Interviewer: What is the target, what is the starting design, and how does the one sit on the other?

Designer: The target is a helix-turn-helix protein from Hyphomicrobiales, a fold best known for binding DNA.
Target sequence: MAHVSSHTSVQPDEWLCTKEVARLTKLSPSLYEKARLPGRWNGLPWYKIGGRVLYRKSEVLAWMDSFRIEGGVRHV
Starting binder, a 72-residue minibinder: SPEEDEREKRRIMRKIREMISELEEYMKEGYISEELLMKLKMLVDLAEDLETVRTVFEMIFNTLEKVKAKAQ

Modelled complex:
């Protein structure tokens, strides 16, 4: 299984389409499509590249982390 | 069935509204930022299908549980 992959790597940032973001976050593609409409806000940057809407994986993960409660105490 | 899914969504949405009310009280006391609560409310507004409603419920439930622990 792991014969073609490296165990020690910092993954390069990658581009995700809306379906991939939805799968990663367990929120529907429809939610993200509506969030992009004018006057709507969700705090997740998106980009239009070559006629496609794309997201940076690092920004999706940071957006998910923004729902974490801050307070200087780690939780598990 | 679609009818059962709609009933389940309404039941979960009632629980979400109750949890949001609790979070609003904690926000007044400084245990959760207004920004975070607004983001959660926006997810609630955008959730339409049962699976998404369940994910949003879990996010809010986890947030409320952490806020309660912090307030103790």
Structures and outcomes alike are computed from modelled interfaces, not measured. In the model, the binder's second and third helices face the target. On helix 2, binder L36, L40 and L43 rest on target F67, K39 bonds to target S66, and L46 covers target L31, K34 and A35. In the loop that follows, binder E48 pairs with target K34. Helix 3 begins near target K26, L27 and S28, and its far end, from T63 to K70, lies along target I69. This design is the first reference.

Interviewer: Binder T52 is near the start of helix 3. What happens with T52M?

Designer: The variant is expected to be a far weaker binder, so the reference stays. T52 touches target L27 and its side chain hydrogen-bonds to the backbone of target S28. With M52 the model finds no trustworthy placement, so there are no new contacts to compare. A likely reason is that methionine is bulkier and cannot make that hydrogen bond.

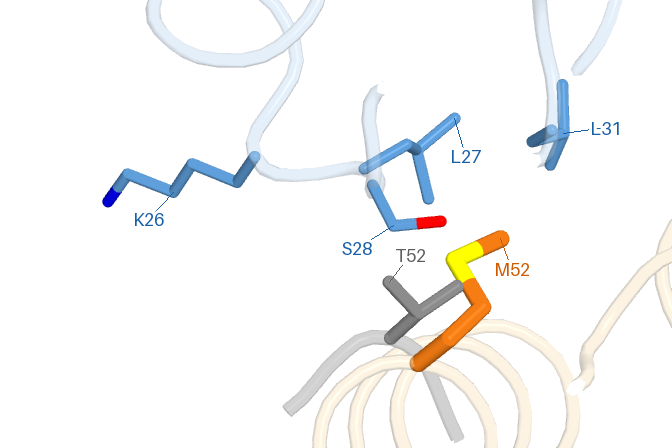
Close-up of T52M, with the old side chain in gray, the new one in orange and target residues K26, L27, S28 and L31 in blue. In every panel, a dashed line is a polar contact in that particular model; the discussion ignores those that don't recur across predictions.

Interviewer: I16 sits on the binder's helix 1. What does I16L do?

Designer: Predicted binding is essentially unchanged, and the reference is kept. Neither I16 nor L16 has a lasting contact with the target. The only shift is elsewhere, where binder M42 now touches target R40. The flat result probably reflects exchanging one greasy side chain for another of the same size, away from the interface.

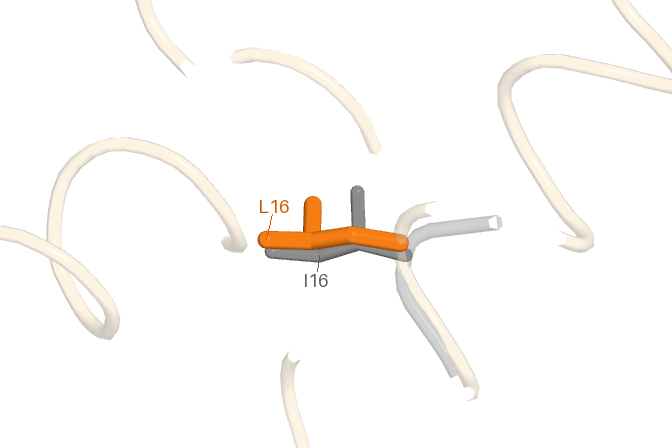
Close-up of I16L, where no target residue is close enough to be drawn.

Interviewer: The next variant pairs two swaps, I32L in the loop before helix 2 and T63I on helix 3. Both binder positions touch target I69. How does it fare?

Designer: Predicted binding is improved, and both swaps carry forward into a new reference. L32 nearly loses its hold on target I69, while I63 keeps the contact that T63 had. Isoleucine is greasier than threonine and so may suit I69 better, but the swaps arrive together and the gain can't be assigned to either.

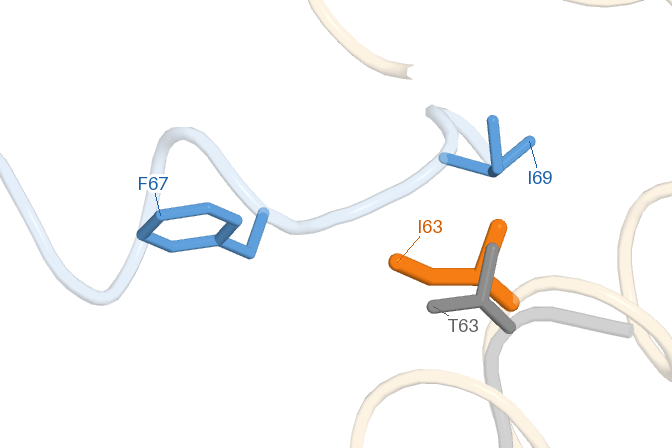
Close-up of T63I, with target residues F67 and I69.

Interviewer: Binder L43 is in the middle of helix 2, against target L31, W63 and F67. What about L43Y?

Designer: Predicted affinity decreases sharply, and the reference stands. The leucine fills a greasy patch made by those three target residues. With Y43 no reliable pose emerges, so the contacts can't be followed further. Tyrosine's extra size and its polar hydroxyl are the probable trouble in such a patch.

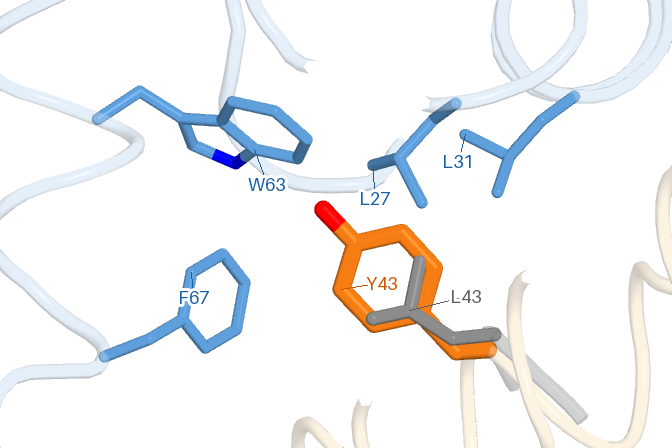
Close-up of L43Y, with target residues L27, L31, W63 and F67.

Interviewer: One turn along helix 2, what does L46H do?

Designer: It is expected to be a weaker binder, so it is not kept. L46 covers target L31, K34 and A35, and its own backbone hydrogen-bonds to target K34. H46 still reaches L31 and K34 and adds a hydrogen bond to target R40, but it gives up A35 and the backbone bond. The new polar contact apparently doesn't repay the loss of a greasy side chain here.

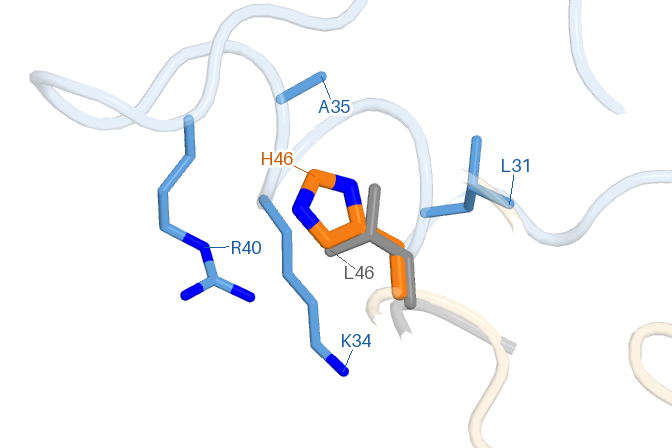
Close-up of L46H, with target residues L31, K34, A35 and R40.

Interviewer: A47 is a small residue in the loop after helix 2. How does A47I turn out?

Designer: Predicted binding is reduced, and the reference remains. A47 only grazes target L31, and I47 has no steady contact at all. So slight a change at the interface doesn't account for the result. The larger side chain may disturb the loop itself, but the contacts can't show that.

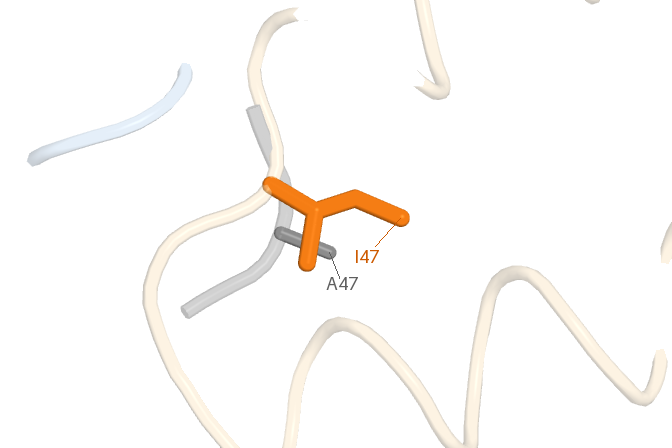
Close-up of A47I, where no target residue is close enough to be drawn.

Interviewer: Now K39L on helix 2 together with I63L on helix 3. Does the pair help?

Designer: No, predicted affinity drops a long way, and neither swap is kept. In the reference, binder K39 hydrogen-bonds to target S66 and lies against target F67. L39 stays on F67 and gains target W41, but the bond to S66 is gone. L63 touches target I69 just as I63 did. Losing the lysine's polar end is a plausible cause, though the pairing leaves the blame unsettled.

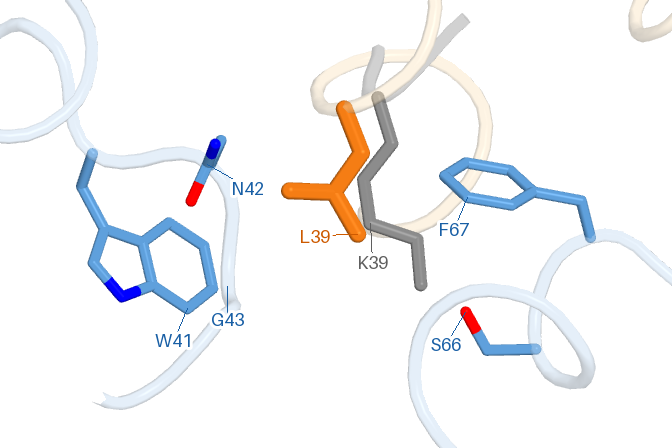
Close-up of K39L, with target residues W41, N42, G43, S66 and F67.

Interviewer: K66 lies toward the far end of helix 3, close to target I69. What does K66L bring?

Designer: It is expected to be a weaker binder, and the reference holds. K66 hardly meets target I69, and L66 does no better. Elsewhere, binder L36 picks up a contact with I69. Nothing in those contacts explains the decline.

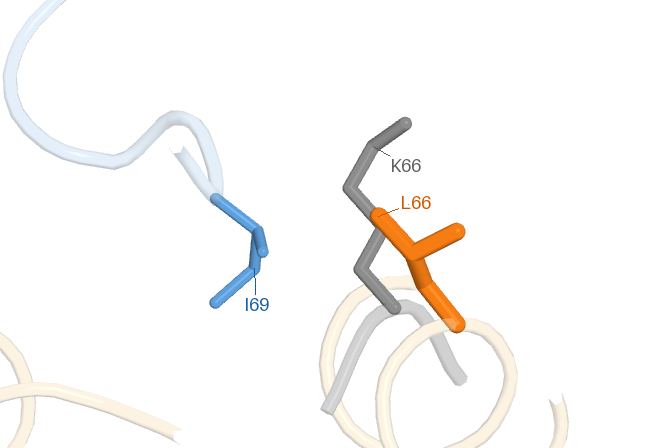
Close-up of K66L, with target residue I69.

Interviewer: Back to position 39, this time K39M with I63F. Methionine is long and flexible, and phenylalanine is large and aromatic. What is the result?

Designer: The variant is predicted to bind far more weakly, and it is set aside. M39 lies on target W41, W63 and F67, and F63 touches F67 as well as I69, so both positions gain greasy contact. Against that, the bond from K39 to target S66 disappears, L46's backbone bond to target K34 goes, and binder V67 leaves I69. As with K39L, a greasy side chain can't replace the lysine's hydrogen bond, which may matter, but again position 63 changes at the same time.

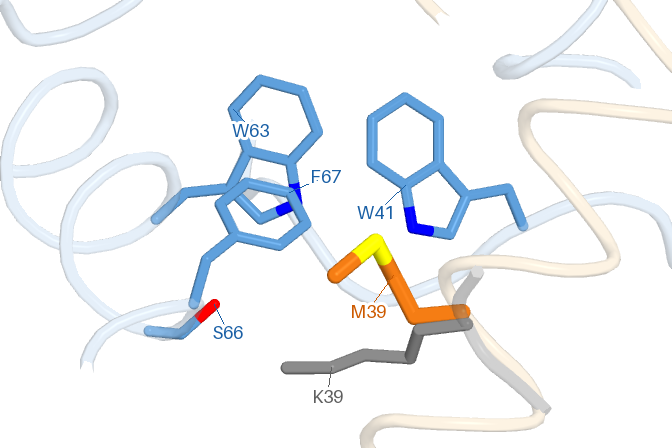
Close-up of K39M, with target residues W41, W63, S66 and F67.

Interviewer: T55 is on helix 3, one turn after T52. What does T55W do?

Designer: Predicted binding is greatly reduced, and the reference is unchanged. The T55 side chain hydrogen-bonds to the backbone of target K26 and touches K26 and L27. For W55 the model settles on no dependable pose. Tryptophan is probably too large for the space a threonine occupies.

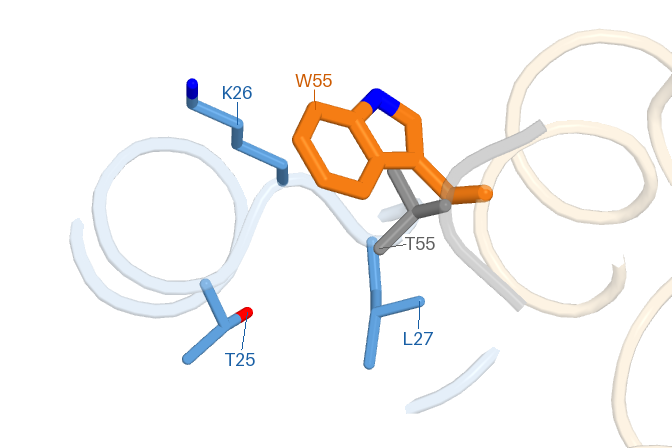
Close-up of T55W, with target residues T25, K26 and L27.

Interviewer: And the opposite direction in size, T55S?

Designer: Predicted affinity increases, and S55 joins the reference. At the position itself contact shrinks: S55 keeps target L27 but loses K26 and the bond to its backbone. Around it, binder E48 gains a salt bridge with target R40, E51 meets target S28, and T52 moves from L27 to L31, losing its bond to the backbone of S28. L46's backbone bond to K34 is also lost. The smaller side chain may allow this rearrangement, which would also fit the failure of tryptophan.

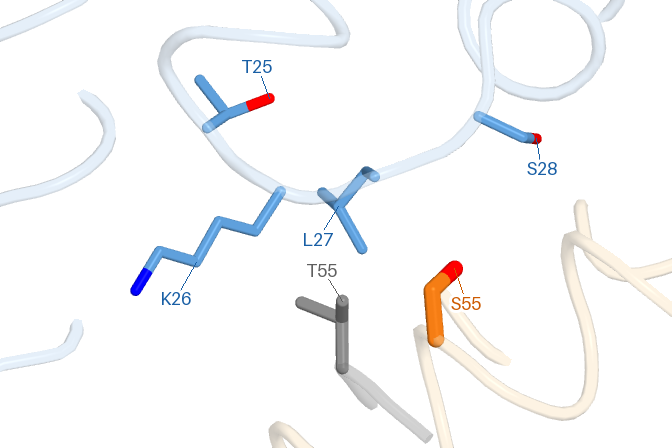
Close-up of T55S, with target residues T25, K26, L27 and S28.

Interviewer: E48 now sits by two basic target residues. What if E48K is combined with K66M?

Designer: It is expected to be a far weaker binder, and neither swap is retained. E48 rests on target K34 and pairs with target R40, whereas K48 has no steady contact. M66 only brushes target I69 and G72. S55 gains a bond to the backbone of K26 but leaves L27, as does binder M59, and E51 leaves S28. Repulsion between K48 and the target's positive charges is a reasonable suspect, though K66M could contribute.

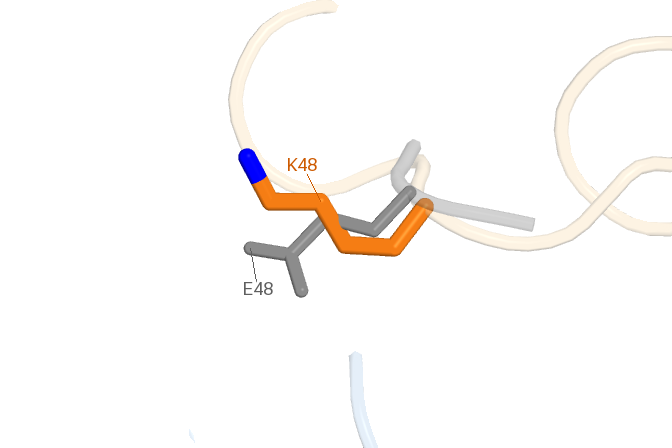
Close-up of E48K, with the old binder laid onto the new pose and no target residue close enough to be drawn.

Interviewer: Consider a gentler change at 48, E48Q, along with D45E near the end of helix 2. How does that variant do?

Designer: Predicted binding falls steeply, so the reference stays put. D45 has both a salt bridge and a backbone hydrogen bond to target R40, and E45 barely meets that arginine. Q48 still lies on target K34 but has no salt bridge. L46 also loses R40, E51 loses S28 and M59 loses L27, while S55 gains a bond to the backbone of K26. Weaker charge pairing with R40 is the likely theme, but this variant can't say which swap matters more.

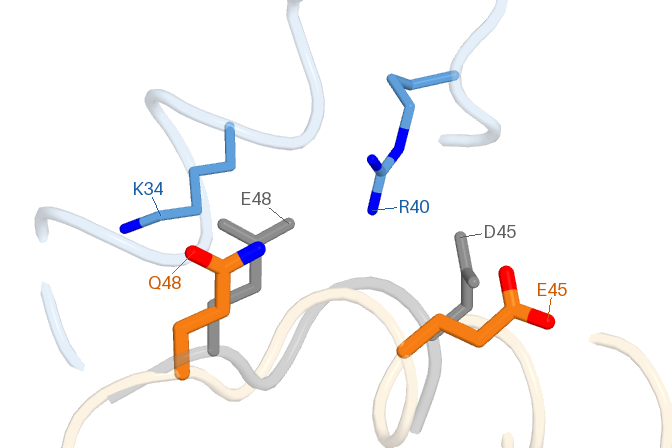
Close-up of E48Q and D45E, with target residues K34 and R40.

Interviewer: Position 52 again, now with T52S. What does the smaller hydroxyl residue do?

Designer: Predicted binding is improved, and S52 becomes part of the reference. T52 bonds to target S28 and touches target L31. S52 gives up L31 but bonds to both S28 and S30, and S55 gains a bond to the backbone of S28. Binder L43 no longer touches L31. Serine is small and keeps the hydroxyl, which seems to suit this polar stretch, where methionine offers neither.

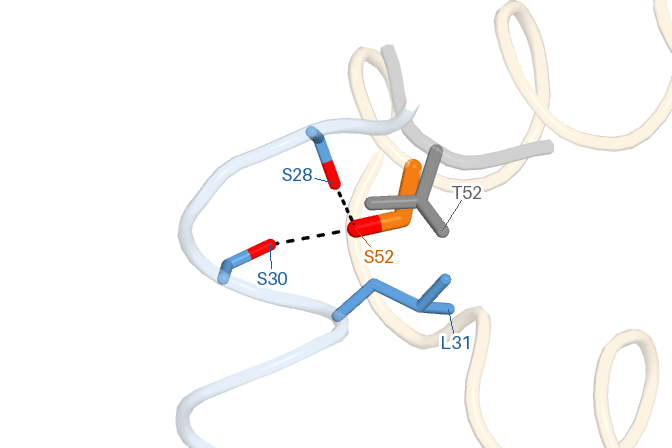
Close-up of T52S, with target residues S28, S30 and L31.

Interviewer: What about keeping the acid but shortening it, E48D, together with E51T at the start of helix 3?

Designer: It is expected to be a weaker binder, and the reference is kept. E48 pairs with both target K34 and R40, while D48 keeps only K34. T51 still touches target S28, but S52 loses its bonds to S28 and S30. The shorter aspartate may not reach both charges, although E51T could equally share in the loss.

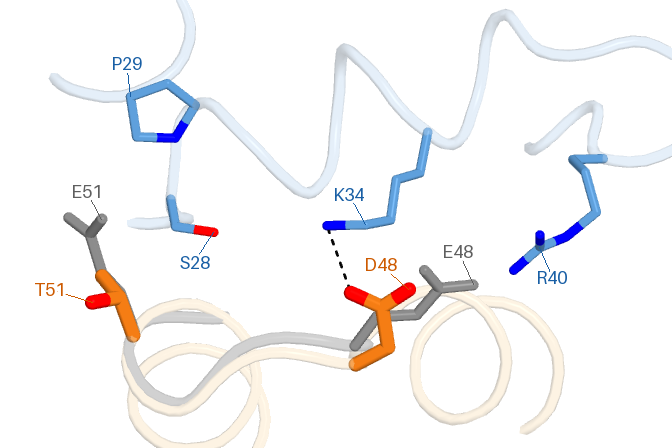
Close-up of E48D and E51T, with target residues S28, P29, K34 and R40.

Interviewer: And D45E by itself?

Designer: Predicted binding is about the same, so the reference keeps D45. E45 retains the backbone hydrogen bond to target R40 but loses the salt bridge. Since both residues are acidic, the charge near R40 survives, which may be why so little changes.

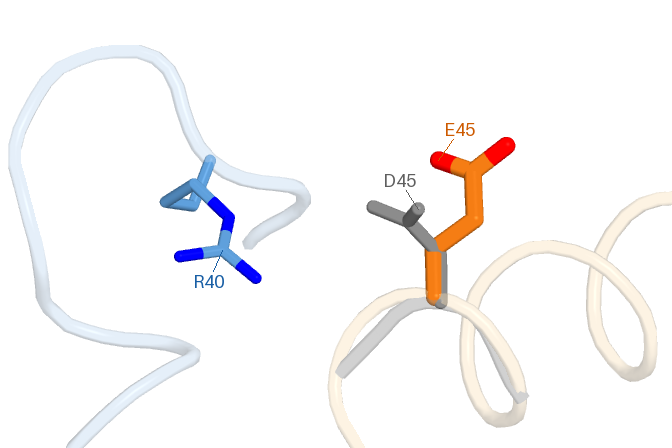
Close-up of D45E, with target residue R40.

Interviewer: Where does that leave the best design?

Designer: It is the reference carrying I32L, T63I, T55S and T52S, and it is predicted to bind far better than the starting design.
Final binder sequence: SPEEDEREKRRIMRKIREMISELEEYMKEGYLSEELLMKLKMLVDLAEDLESVRSVFEMIFNILEKVKAKAQ

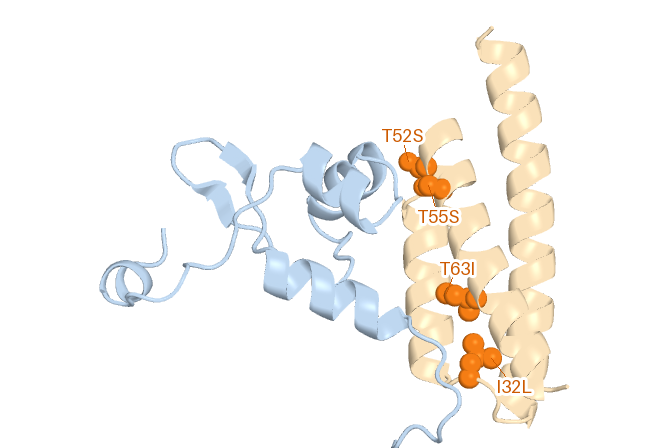
The whole final complex, with the target in pale blue, the binder in pale orange and the side chains that differ from the start as orange spheres.

Interviewer: What, then, does this target want from a binder?

Designer: The predictions favor a greasy helix 2 with polar and charged contacts around it. Binder L43 and L46 should stay greasy, since tyrosine at 43 and histidine at 46 both cost predicted binding. L36 and L40 share target F67 with L43, but no swap tests them. K39 is best left as lysine for its bond to target S66, with the caution that both replacements came alongside changes at 63.

At the start of helix 3, the predictions favor small hydroxyl residues. Serine beats threonine at both 52 and 55, while methionine at 52 and tryptophan at 55 do badly. At 63, isoleucine looks sound against target I69, but it was never tested alone.

Near target K34 and R40, the binder should carry negative charge. Glutamate at 48 outdoes lysine, glutamine and aspartate, though each came with a partner swap. At 45, aspartate and glutamate are predicted to be about equal. A47 is better left small and K66 left as lysine, for reasons the contacts don't reveal. Above all, more greasy contact is no guarantee: K39M gains plenty, and its variant is still predicted to be far weaker.